# Binder mutations on the acidic and aromatic face of a HEAT repeat protein

The most distinctive feature of this site was an exposed phenylalanine on a target helix, flanked by two aspartates, so that a greasy ring and negative charge lay side by side. The target was a HEAT repeat domain-containing protein from Paenibacillus, and the sequence used may be one domain of it. HEAT repeats are pairs of helices that stack into an elongated, curved scaffold. The binder was a minibinder of 64 residues, built mainly from two helices.

Target sequence: MDSQPGSSVTYTEQHMELVRQGLRAIREYWQGANTVEKRSLLFCLDRYLDPYFGYELSFKEELIQLLERELFGCNVQIVKEDILQLLSEYASDRLDYLAEHLMDMDPELLPDAIYALGLTFNAAYLPIVTRFEQHEQPVVRAAATQALIELGRKQE

Starting binder sequence: MNREEGIRVYAEIKARFGEYAERMKELIARSGGEERERLKAILDEAWIRYKHTLSDIYHNYRRR

Structure prediction before any mutation:
């Protein structure tokens, strides 16, 4: 089965086997993968992370950390957008690496990264998100305001 | 689609799929054998289409 770009991204039994093999296999595949292959693997990971299917990945925390680091690596924007979508859906309450490096986020991804921190509902991220409340770009300010509400800040 | 509308549509699609998936899970729970596997395959394909839709919306409104 061939991988395809855009909204028709698919994955194969080979991708499912990589995920079943574990984080080392995922990391090795990722390092040699092109954009389409990375997007296919991320879509396969969406299946294994979705509670709807009931999988229990023993390496989920480490996988989330890998994805956070890849946001700051050499990936094209569409791959980073896919990563942020997964983090927003599945990171639960911890995105420490993203929060620590938020000041270094690509500007076009910054609103989405701030939204992802808001969806953790983790009050520990209030200080870093607050720093963006007066950002020069309106879309960043809006993302920060929304995230602060979700993180538990009372607005006057 | 603007960002506010995109966020709303994204949430609406998740809610509709959730309702559909709960109905399908109930049918699957009452079924067995080949029928159970057939219903699971149908739900798997619906999940794929649902995720493609969410991905399209996410990339559209988040790229403002």
């Amino acid at each position: 089965m061939d991988s395809q770009p855009g909204s028709s991204v698919t994955y194969t039994e080979q991708h499912m086997e990589l995920v079943r093999q574990g984080l080392r296999a995922i990391r090795e595949y990722w390092q040699g993968a092109n954009t389409v292959e990375k997007r296919s693997l991320l879509f396969c990971l969406d299946r294994y992370l979705d509670p709807y299917f009931g999988y229990e990945l023993s390496f989920k925390e480490e996988l989330i950390q890998l994805l956070e680091r890849e946001l700051f690596g050499c990936n094209v924007q569409i791959v980073k957008e896919d990563i942020l979508q997964l983090l927003s859906e599945y990171a639960s309450d911890r995105l420490d690496y993203l929060a620590e490096h938020l000041m270094d986020m690509d500007p076009e991804l910054l609103p989405d990264a701030i939204y992802a921190l808001g969806l953790t509902f983790n009050a520990a991220y209030l200080p870093i998100v607050t720093r963006f409340e007066q950002h020069e770009q309106p879309v960043v300010r809006a993302a920060a305001t929304q995230a602060l509400i979700e993180l538990g800040r009372k607005q006057e | 689609m603007n960002r506010e509308e995109g966020i709303r549509v994204y949430a609406e699609i998740k809610a509709r799929f959730g309702e559909y998936a709960e109905r399908m899970k109930e049918l699957i729970a009452r079924s067995g054998g080949e029928e159970r596997e057939r219903l699971k395959a149908i739900l798997d394909e619906a999940w794929i289409r649902y995720k493609h839709t969410l991905s399209d919306i996410y990339h559209n409104y988040r790229r403002r």

The phenylalanine was target Phe43, and its acidic neighbours were Asp46 and Asp50. Close by lay target Arg47, Tyr52 and Phe53. Further along, target Glu81, Asp82, Gln85 and Glu89 formed a polar, largely acidic stretch, and Asp112 and Val139 marked the far end. In the starting design, binder helix 2 covered the phenylalanine with Trp47, Ile48, Lys51 and His52, while helix 1 reached the far end through Arg3.

All structures and binding effects reported here were computed, not measured; plausible as they may be, they remain predictions. Each candidate was compared with the running best, which changed only when a candidate surpassed it.

## p.Asp44Met/p.Ile48Phe/p.Lys51His

Entry for p.Asp44Met/p.Ile48Phe/p.Lys51His; relative to the running best, here the starting design, predicted binding deteriorated sharply. All three positions sat on helix 2. Binder Asp44 had formed a salt bridge with target Arg47, Ile48 had packed against target Phe43, and Lys51 had paired with target Asp46 and Asp50 while also hydrogen bonding to Tyr90. The mutated complex could not be modelled with confidence, so its new contacts could not be read. The loss of charge at two paired positions may have contributed, but the mutations were not separated. The starting design was retained.

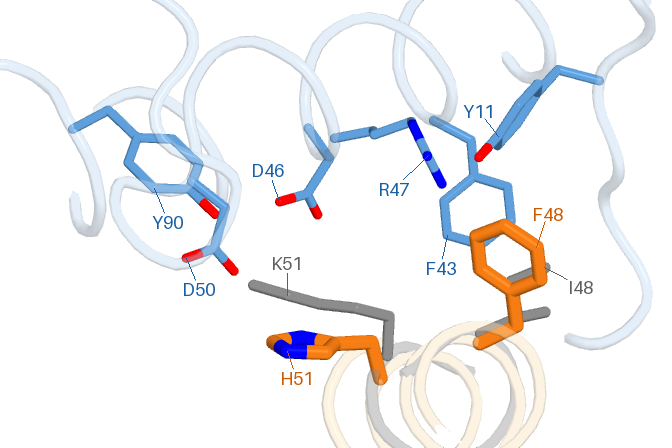
Close-up of p.Lys51His and p.Ile48Phe laid onto the earlier pose, with the old side chains in gray, the new ones in orange and target residues Phe43, Asp46, Asp50 and Tyr90 among those in blue. Throughout, dashed lines are the polar contacts of just the one model drawn; the discussion ignores those that don't recur across predictions.

## p.Glu37Lys/p.Arg64Gln

Effect on predicted affinity, p.Glu37Lys/p.Arg64Gln: beneficial. Position 37 lay on helix 2 and position 64 in the terminal loop. Neither residue held a steady target contact before or after the change, so the interface offered no explanation for the gain. Both mutations were carried forward.

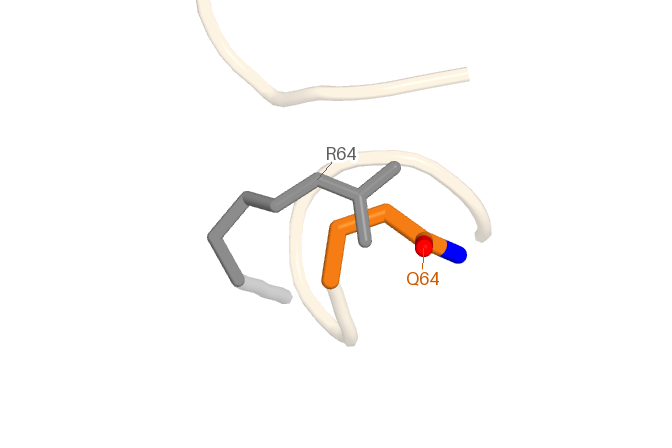
Close-up of p.Arg64Gln, where no target residue is close enough to be drawn.

## p.Arg63Thr/p.Gln64Lys

For p.Arg63Thr/p.Gln64Lys, computed binding improved over the running best. Both residues belonged to the terminal loop. Binder Arg63 had formed a salt bridge with target Glu81, and Thr63 made no steady contact in its place. Lys64, replacing a glutamine without a partner, came only marginally within reach of target Val139. On these contacts alone a loss might have been expected, so the improvement remained unexplained. Thr63 and Lys64 entered the running best together.

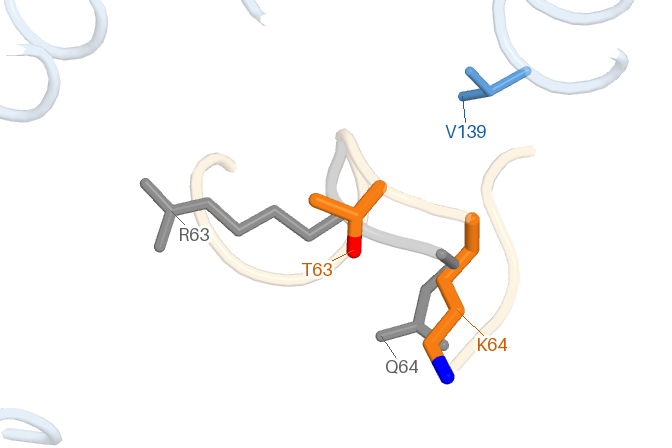
Close-up of p.Arg63Thr and p.Gln64Lys, with the old binder laid onto the new pose and target Val139 drawn.

## p.Trp47Tyr/p.His52Trp

Entry for p.Trp47Tyr/p.His52Trp; relative to the running best, binding was predicted to be far weaker. These helix 2 residues lay over the phenylalanine. Trp47 had packed across target Phe43, Asp46, Arg47, Asp50, Tyr52 and Phe53, with a hydrogen bond to Asp50. Tyr47 kept that hydrogen bond but covered only Asp50, Tyr52 and Phe53. At position 52, tryptophan still packed against Phe43 but lost the histidine's hydrogen bond to the backbone of target Val9. The smaller ring at 47 and the missing polar contact at 52 were both plausible causes, which this candidate could not separate. Trp47 and His52 stayed.

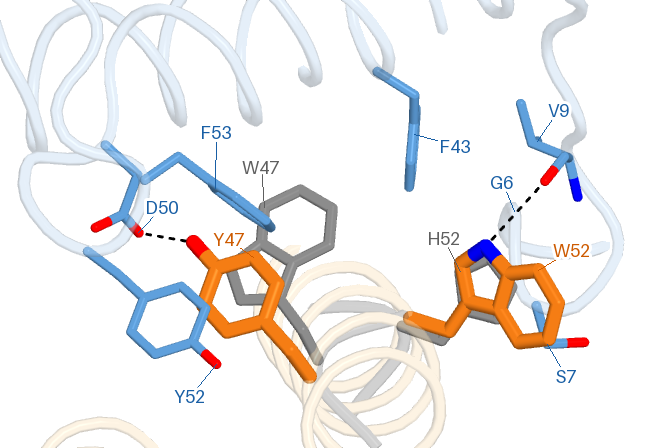
Close-up of p.Trp47Tyr and p.His52Trp, with target residues including Val9, Phe43, Asp50, Tyr52 and Phe53.

## p.Tyr10Phe/p.Tyr61Leu

Effect on predicted affinity, p.Tyr10Phe/p.Tyr61Leu: strongly detrimental. Binder Tyr10, on helix 1, had hydrogen bonded to target Gln85 and Glu89 and packed against Glu89. Phe10 retained the packing but, lacking a hydroxyl group, lost both hydrogen bonds. Tyr61, on helix 2, had no steady target contact, and neither did Leu61. The visible interface loss therefore lay at position 10, although a contribution from position 61 could not be excluded. Both tyrosines were kept.

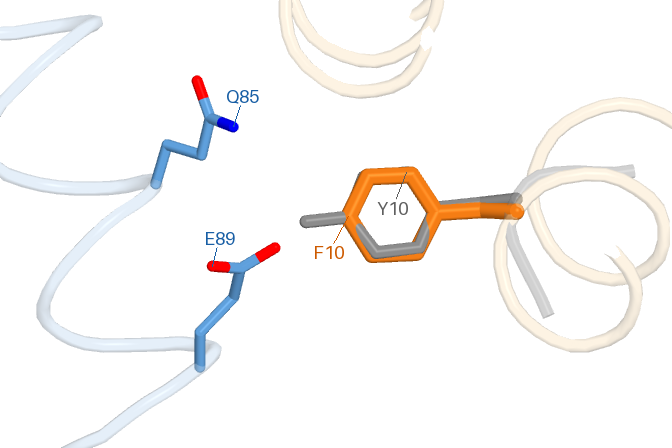
Close-up of p.Tyr10Phe beside target Gln85 and Glu89.

## p.Ser55Ala

With p.Ser55Ala, computed binding held steady versus the running best. Binder Ser55, on helix 2, had made only marginal contact with target Arg39, Asp82 and Gln85. Alanine was similarly peripheral, brushing target Gly6 and Gln85. Exchanging one small side chain for another probably mattered little because no firm contact was at stake. The serine remained in the running best.

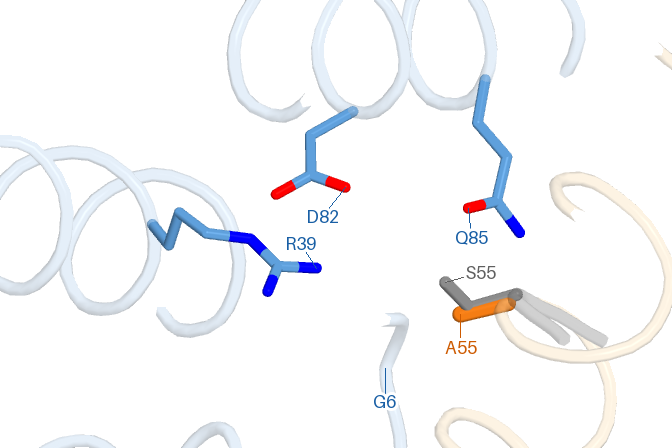
Close-up of p.Ser55Ala, with target residues Gly6, Arg39, Asp82 and Gln85.

## p.His52Asn

Entry for p.His52Asn; relative to the running best, predicted binding deteriorated. This single mutation returned to the helix 2 residue beside target Phe43. Asparagine preserved the hydrogen bond to the backbone of target Val9, but its contact with Phe43 was replaced by packing against Ser8. The likely reason was the loss of an aromatic ring next to the phenylalanine. Set beside the earlier tryptophan, which kept the ring contact but not the hydrogen bond, the result suggested that histidine was useful for combining the two. His52 was retained.

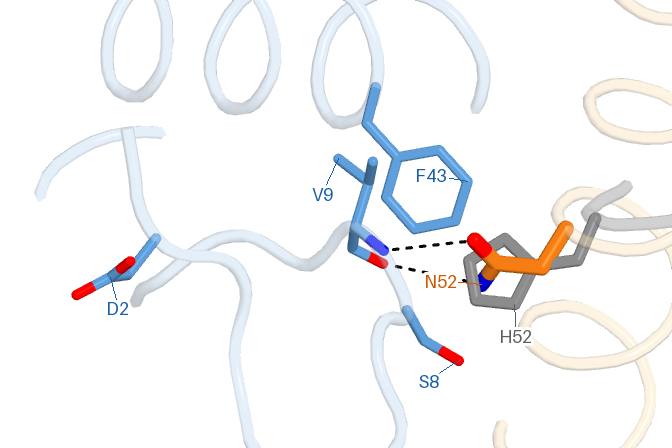
Close-up of p.His52Asn, with target residues Asp2, Ser8, Val9 and Phe43.

## p.Tyr58Arg

Effect on predicted affinity, p.Tyr58Arg: strongly detrimental. Binder Tyr58, on helix 2, had packed against target Glu81, Leu84 and Gln85. Arginine gained a hydrogen bond to Gln85 but packed only against that residue. Elsewhere, His52 lost its packing on target Phe43, and His59 lost its packing on Ile78 and its hydrogen bond to Glu81. A flexible, charged chain was probably a poor substitute for an aromatic ring beside Leu84, even with acidic residues nearby. The tyrosine stayed in place.

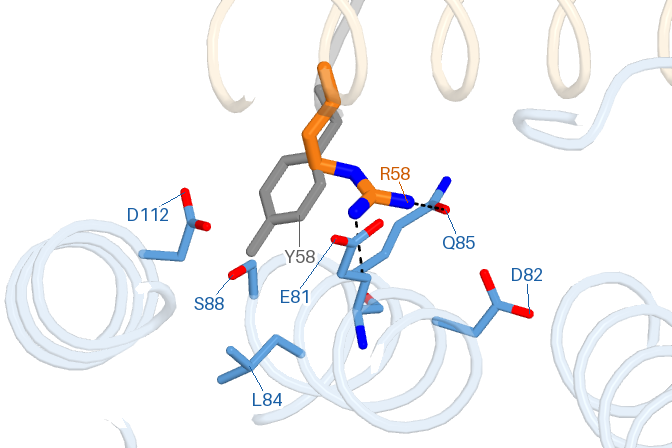
Close-up of p.Tyr58Arg, with target residues including Glu81, Leu84, Gln85 and Asp112.

## p.Lys51Asn/p.Asp56Tyr

For p.Lys51Asn/p.Asp56Tyr, computed binding deteriorated markedly versus the running best. Both positions were on helix 2. Binder Lys51 had packed against target Phe43 and Asp46, formed salt bridges with Asp46 and Asp50, and hydrogen bonded to Tyr90. Asp56 had no steady target contact in this running best. The mutated complex again lacked a trustworthy pose, so the replacement contacts remained unknown. Uncharged asparagine could not have supplied the lysine's salt bridges, a likely handicap, but the effect of Tyr56 was not isolated. Lys51 and Asp56 were kept.

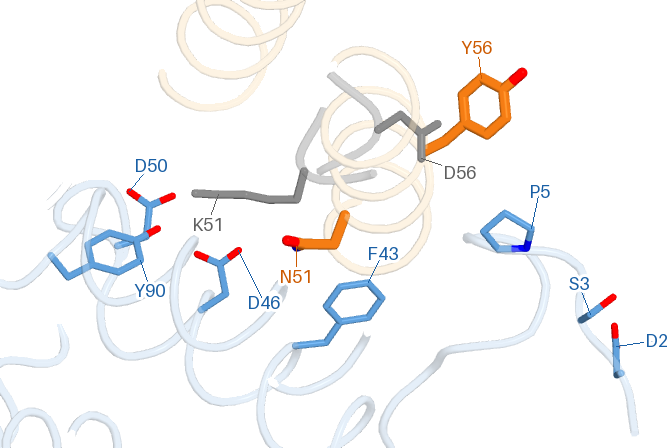
Close-up of p.Lys51Asn and p.Asp56Tyr, with target residues including Phe43, Asp46, Asp50 and Tyr90.

## p.Arg3Lys/p.Asp44Glu

Entry for p.Arg3Lys/p.Asp44Glu; relative to the running best, binding was predicted to weaken. Binder Arg3, on helix 1, had formed a salt bridge with target Asp112, hydrogen bonded to the backbone of Pro111 and packed against that proline. Lys3 kept only the salt bridge. On helix 2, Glu44 preserved the aspartate's salt bridge with target Arg47. The recorded losses were thus at position 3, where lysine kept the charge but not the other contacts, though a cost from the longer acid at 44 remained possible. Neither mutation was adopted.

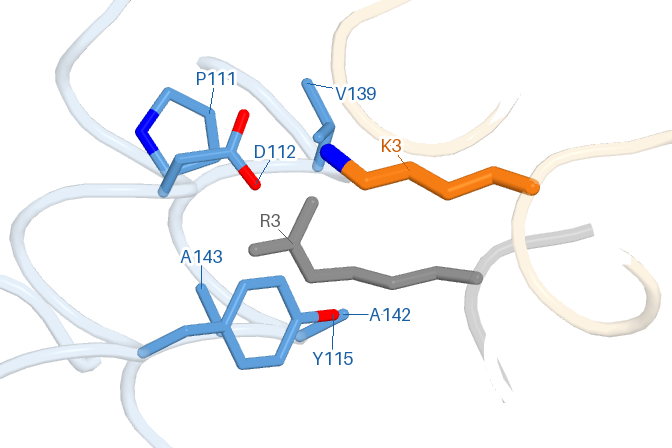
Close-up of p.Arg3Lys, with target residues including Pro111, Asp112, Tyr115 and Val139.

## p.Lys14Ile

Effect on predicted affinity, p.Lys14Ile: detrimental. Binder Lys14, on helix 1, had packed against target Glu89 and formed a salt bridge with it. Isoleucine scarcely reached the glutamate. As this was a single mutation, the predicted loss belonged to position 14, and the likely reason was simple: an uncharged side chain cannot pair with an acid. The lysine remained.

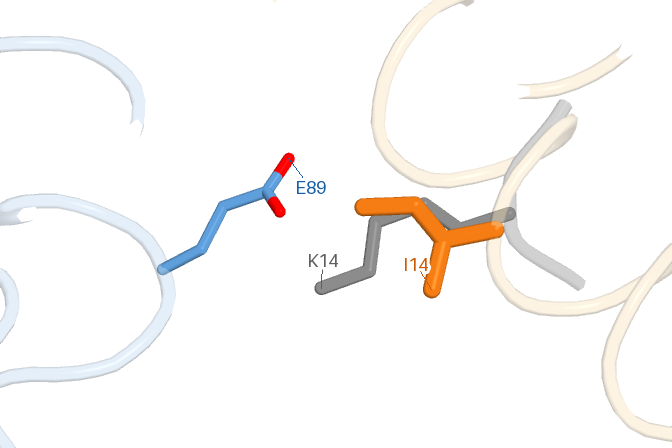
Close-up of p.Lys14Ile beside target Glu89.

## p.Leu43Phe

With p.Leu43Phe, computed binding improved over the running best. Binder Leu43, on helix 2, had packed against target Tyr52. Phenylalanine kept that contact and added target Phe53, while binder Lys25 on helix 1 lost its own packing on Tyr52. The larger aromatic side chain probably suited this pair of target rings better, and the gain could be assigned to this mutation alone. Phe43 was carried forward in the binder.

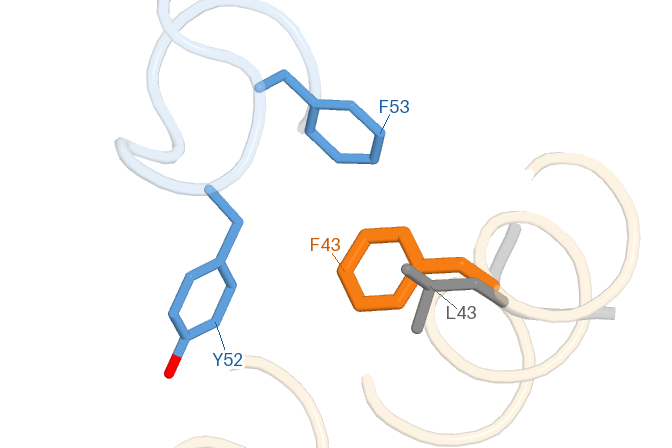
Close-up of p.Leu43Phe, with target Tyr52 and Phe53.

## p.Asn2Thr

Entry for p.Asn2Thr; relative to the running best, predicted binding persisted essentially unchanged. Position 2 lay in the loop before helix 1. Neither asparagine nor threonine had a steady target contact, which was consistent with the absence of a clear effect. Asn2 was left in place.

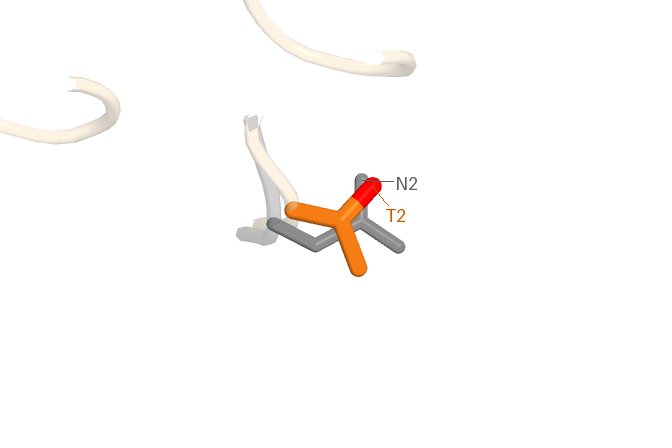
Close-up of p.Asn2Thr, where no target residue is close enough to be drawn.

## p.Ile7Pro/p.Asp44Asn

Effect on predicted affinity, p.Ile7Pro/p.Asp44Asn: detrimental. Binder Ile7, on helix 1, had packed against target Tyr115, a contact that proline lost. On helix 2, Asn44 replaced the salt bridge to target Arg47 with a hydrogen bond. Binder Arg3 also lost its packing on Pro111 and its salt bridge with Asp112. Proline tends to disrupt helices, which might explain the disturbance near position 3, but the two mutations could not be judged apart. Ile7 and Asp44 were retained.

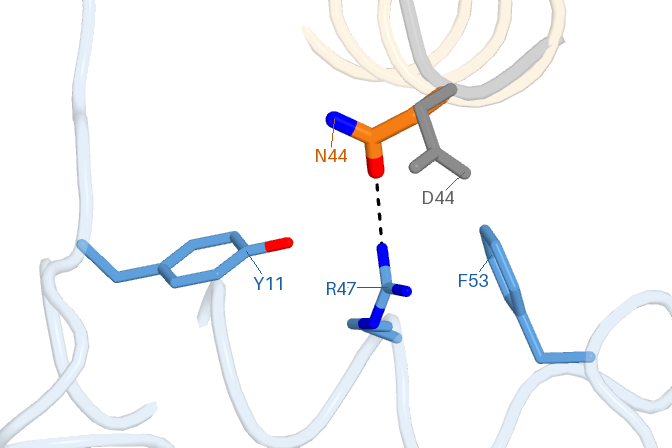
Close-up of p.Asp44Asn, with target residues Tyr11, Arg47 and Phe53.

## p.Arg3Lys/p.Phe43Met

For p.Arg3Lys/p.Phe43Met, computed binding deteriorated greatly versus the running best. Lys3 on helix 1 again kept the salt bridge with target Asp112 but lost the hydrogen bond to the Pro111 backbone and the packing there. On helix 2, Met43 still packed against target Tyr52 but no longer against Phe53. Replacing an aromatic ring with a flexible chain was a plausible part of the loss, although the shares of the two positions remained unknown. Arg3 and Phe43 stayed in the binder.

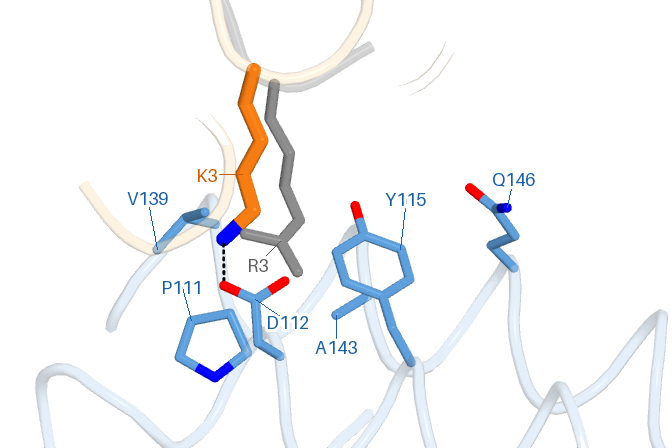
Close-up of p.Arg3Lys, with target residues including Pro111, Asp112, Tyr115 and Val139.

## p.Trp47Val/p.Asp56Arg

Entry for p.Trp47Val/p.Asp56Arg; relative to the running best, predicted binding fell sharply. On helix 2, Val47 packed only against target Phe53, giving up the tryptophan's wider coverage and its hydrogen bond to Asp50. Asp56, which in this running best hydrogen bonded to the backbone of target Ser7, became an arginine with no steady contact. Binder Arg3 shifted from Pro111 and Asp112 towards Ala142, Ala143 and Gln146, and Phe17 lost its packing on Tyr52. Valine was probably too small to replace tryptophan, but Arg56 may also have contributed. Trp47 and Asp56 were kept.

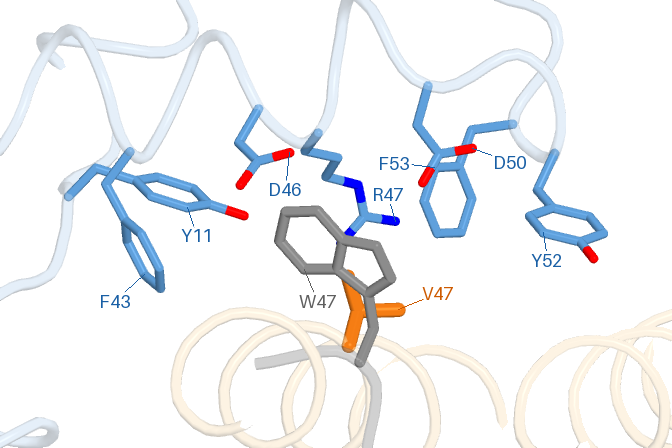
Close-up of p.Trp47Val, with target residues including Phe43, Asp46, Arg47, Asp50 and Phe53.

## p.Lys25Leu/p.Tyr58Trp/p.Arg62Ile

Effect on predicted affinity, p.Lys25Leu/p.Tyr58Trp/p.Arg62Ile: beneficial. Leu25, on helix 1, packed against target Tyr52, where the lysine had lacked a steady contact. On helix 2, Trp58 kept the tyrosine's packing on Glu81, Leu84, Gln85 and Asp112 and added a hydrogen bond to the backbone of Glu81. Ile62 gave up the arginine's packing on Tyr115 and only grazed Asp112. Elsewhere, His59 gained a hydrogen bond to target Arg39, and Thr63 packed against Leu109. Added nonpolar and aromatic contact may have helped, but the three mutations were not separated. All were carried forward.

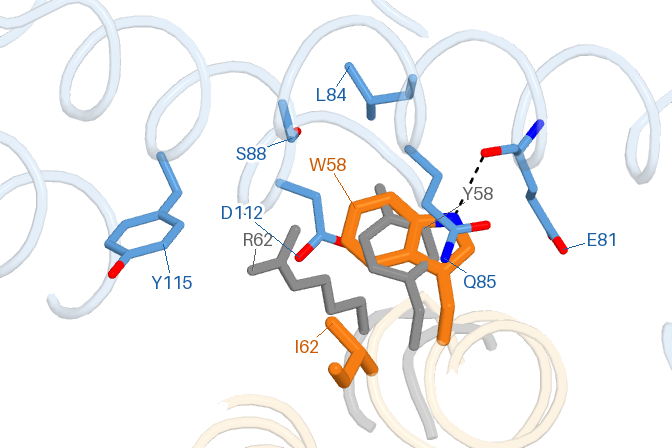
Close-up of p.Tyr58Trp and p.Arg62Ile, with target residues including Glu81, Leu84, Gln85, Asp112 and Tyr115.

## p.Lys51His/p.Leu54Phe

With p.Lys51His/p.Leu54Phe, computed binding deteriorated severely versus the running best. Both residues lay on helix 2. Lys51 had retained its salt bridges with target Asp46 and Asp50, its hydrogen bond to Tyr90 and its packing on Phe43 and Asp46, whereas Leu54 had only grazed Gln85. No reliable pose emerged for the mutated complex. Histidine, often uncharged near neutral pH, was probably a weaker partner for two aspartates, but the bulkier Phe54 could also have done harm. The running best stood.

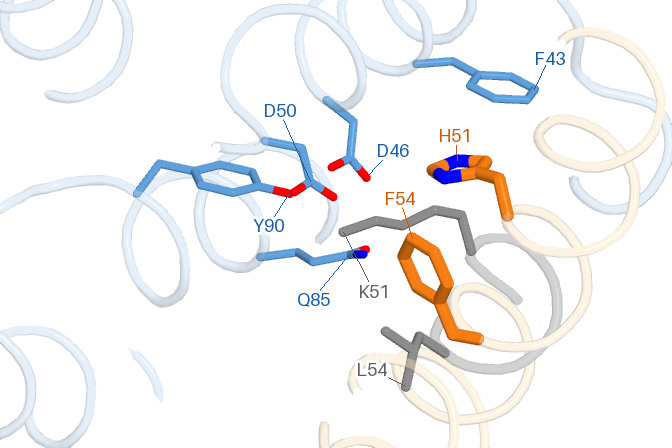
Close-up of p.Lys51His and p.Leu54Phe, with target residues Phe43, Asp46, Asp50, Gln85 and Tyr90.

## The final design

The overall best was the candidate carrying Leu25, Lys37, Phe43, Trp58, Ile62, Thr63 and Lys64 in place of the starting residues. Its binding was predicted to be far better than that of the starting design, and its interface was modelled with confidence. In this final model, Lys64 formed a salt bridge with target Glu81, the partner once held by Arg63.

Final binder sequence: MNREEGIRVYAEIKARFGEYAERMLELIARSGGEERKRLKAIFDEAWIRYKHTLSDIWHNYITK

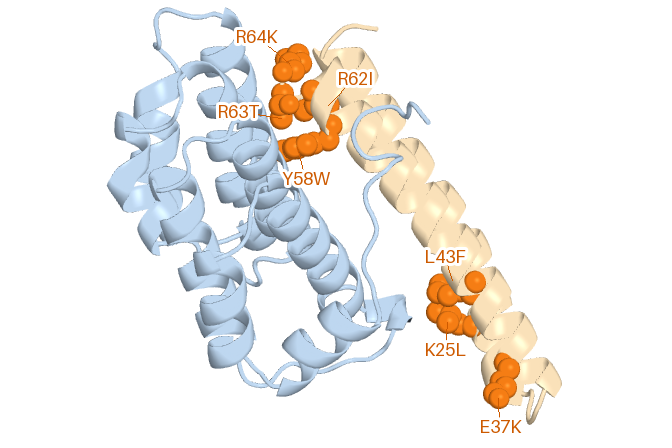
The whole final complex, with the target in pale blue, the binder in pale orange and the side chains that differ from the start as orange spheres.

## What this target wants from a binder

The predictions favored a broad aromatic residue at binder position 47, over target Phe43 and its neighbours. Tryptophan outlasted tyrosine and valine there, though each was tested with a second mutation. Beside it, they favored a lysine at position 51, facing target Asp46 and Asp50; histidine and asparagine appeared only in candidates that fared much worse, always in company. At position 52, histidine joined ring packing to a hydrogen bond with the Val9 backbone, and asparagine alone was predicted to be worse.

Around target Tyr52 and Phe53, an aromatic side chain at position 43 was favored, with the gain from leucine to phenylalanine clearly isolated. Leucine at position 25 may add to this patch. Position 58 also appeared to want an aromatic ring: arginine alone was strongly disfavored, while tryptophan arrived within a favorable group.

Charge and polarity mattered along the rest of the surface. The predictions favored lysine at position 14 opposite Glu89, and probably tyrosine at position 10 for Gln85 and Glu89. Aspartate at position 44, facing target Arg47, and arginine at position 3, near Pro111 and Asp112, were also best left alone, although their substitutions were never tested singly.

What to avoid, on these predictions, is trading a paired charge for a neutral side chain, or a broad ring for a small or flexible one. Positions 2 and 55 tolerated the single changes tried. The gains that came with changes at positions 37, 63 and 64 were not explained by the contacts seen at the time, and are better treated as observations than as rules.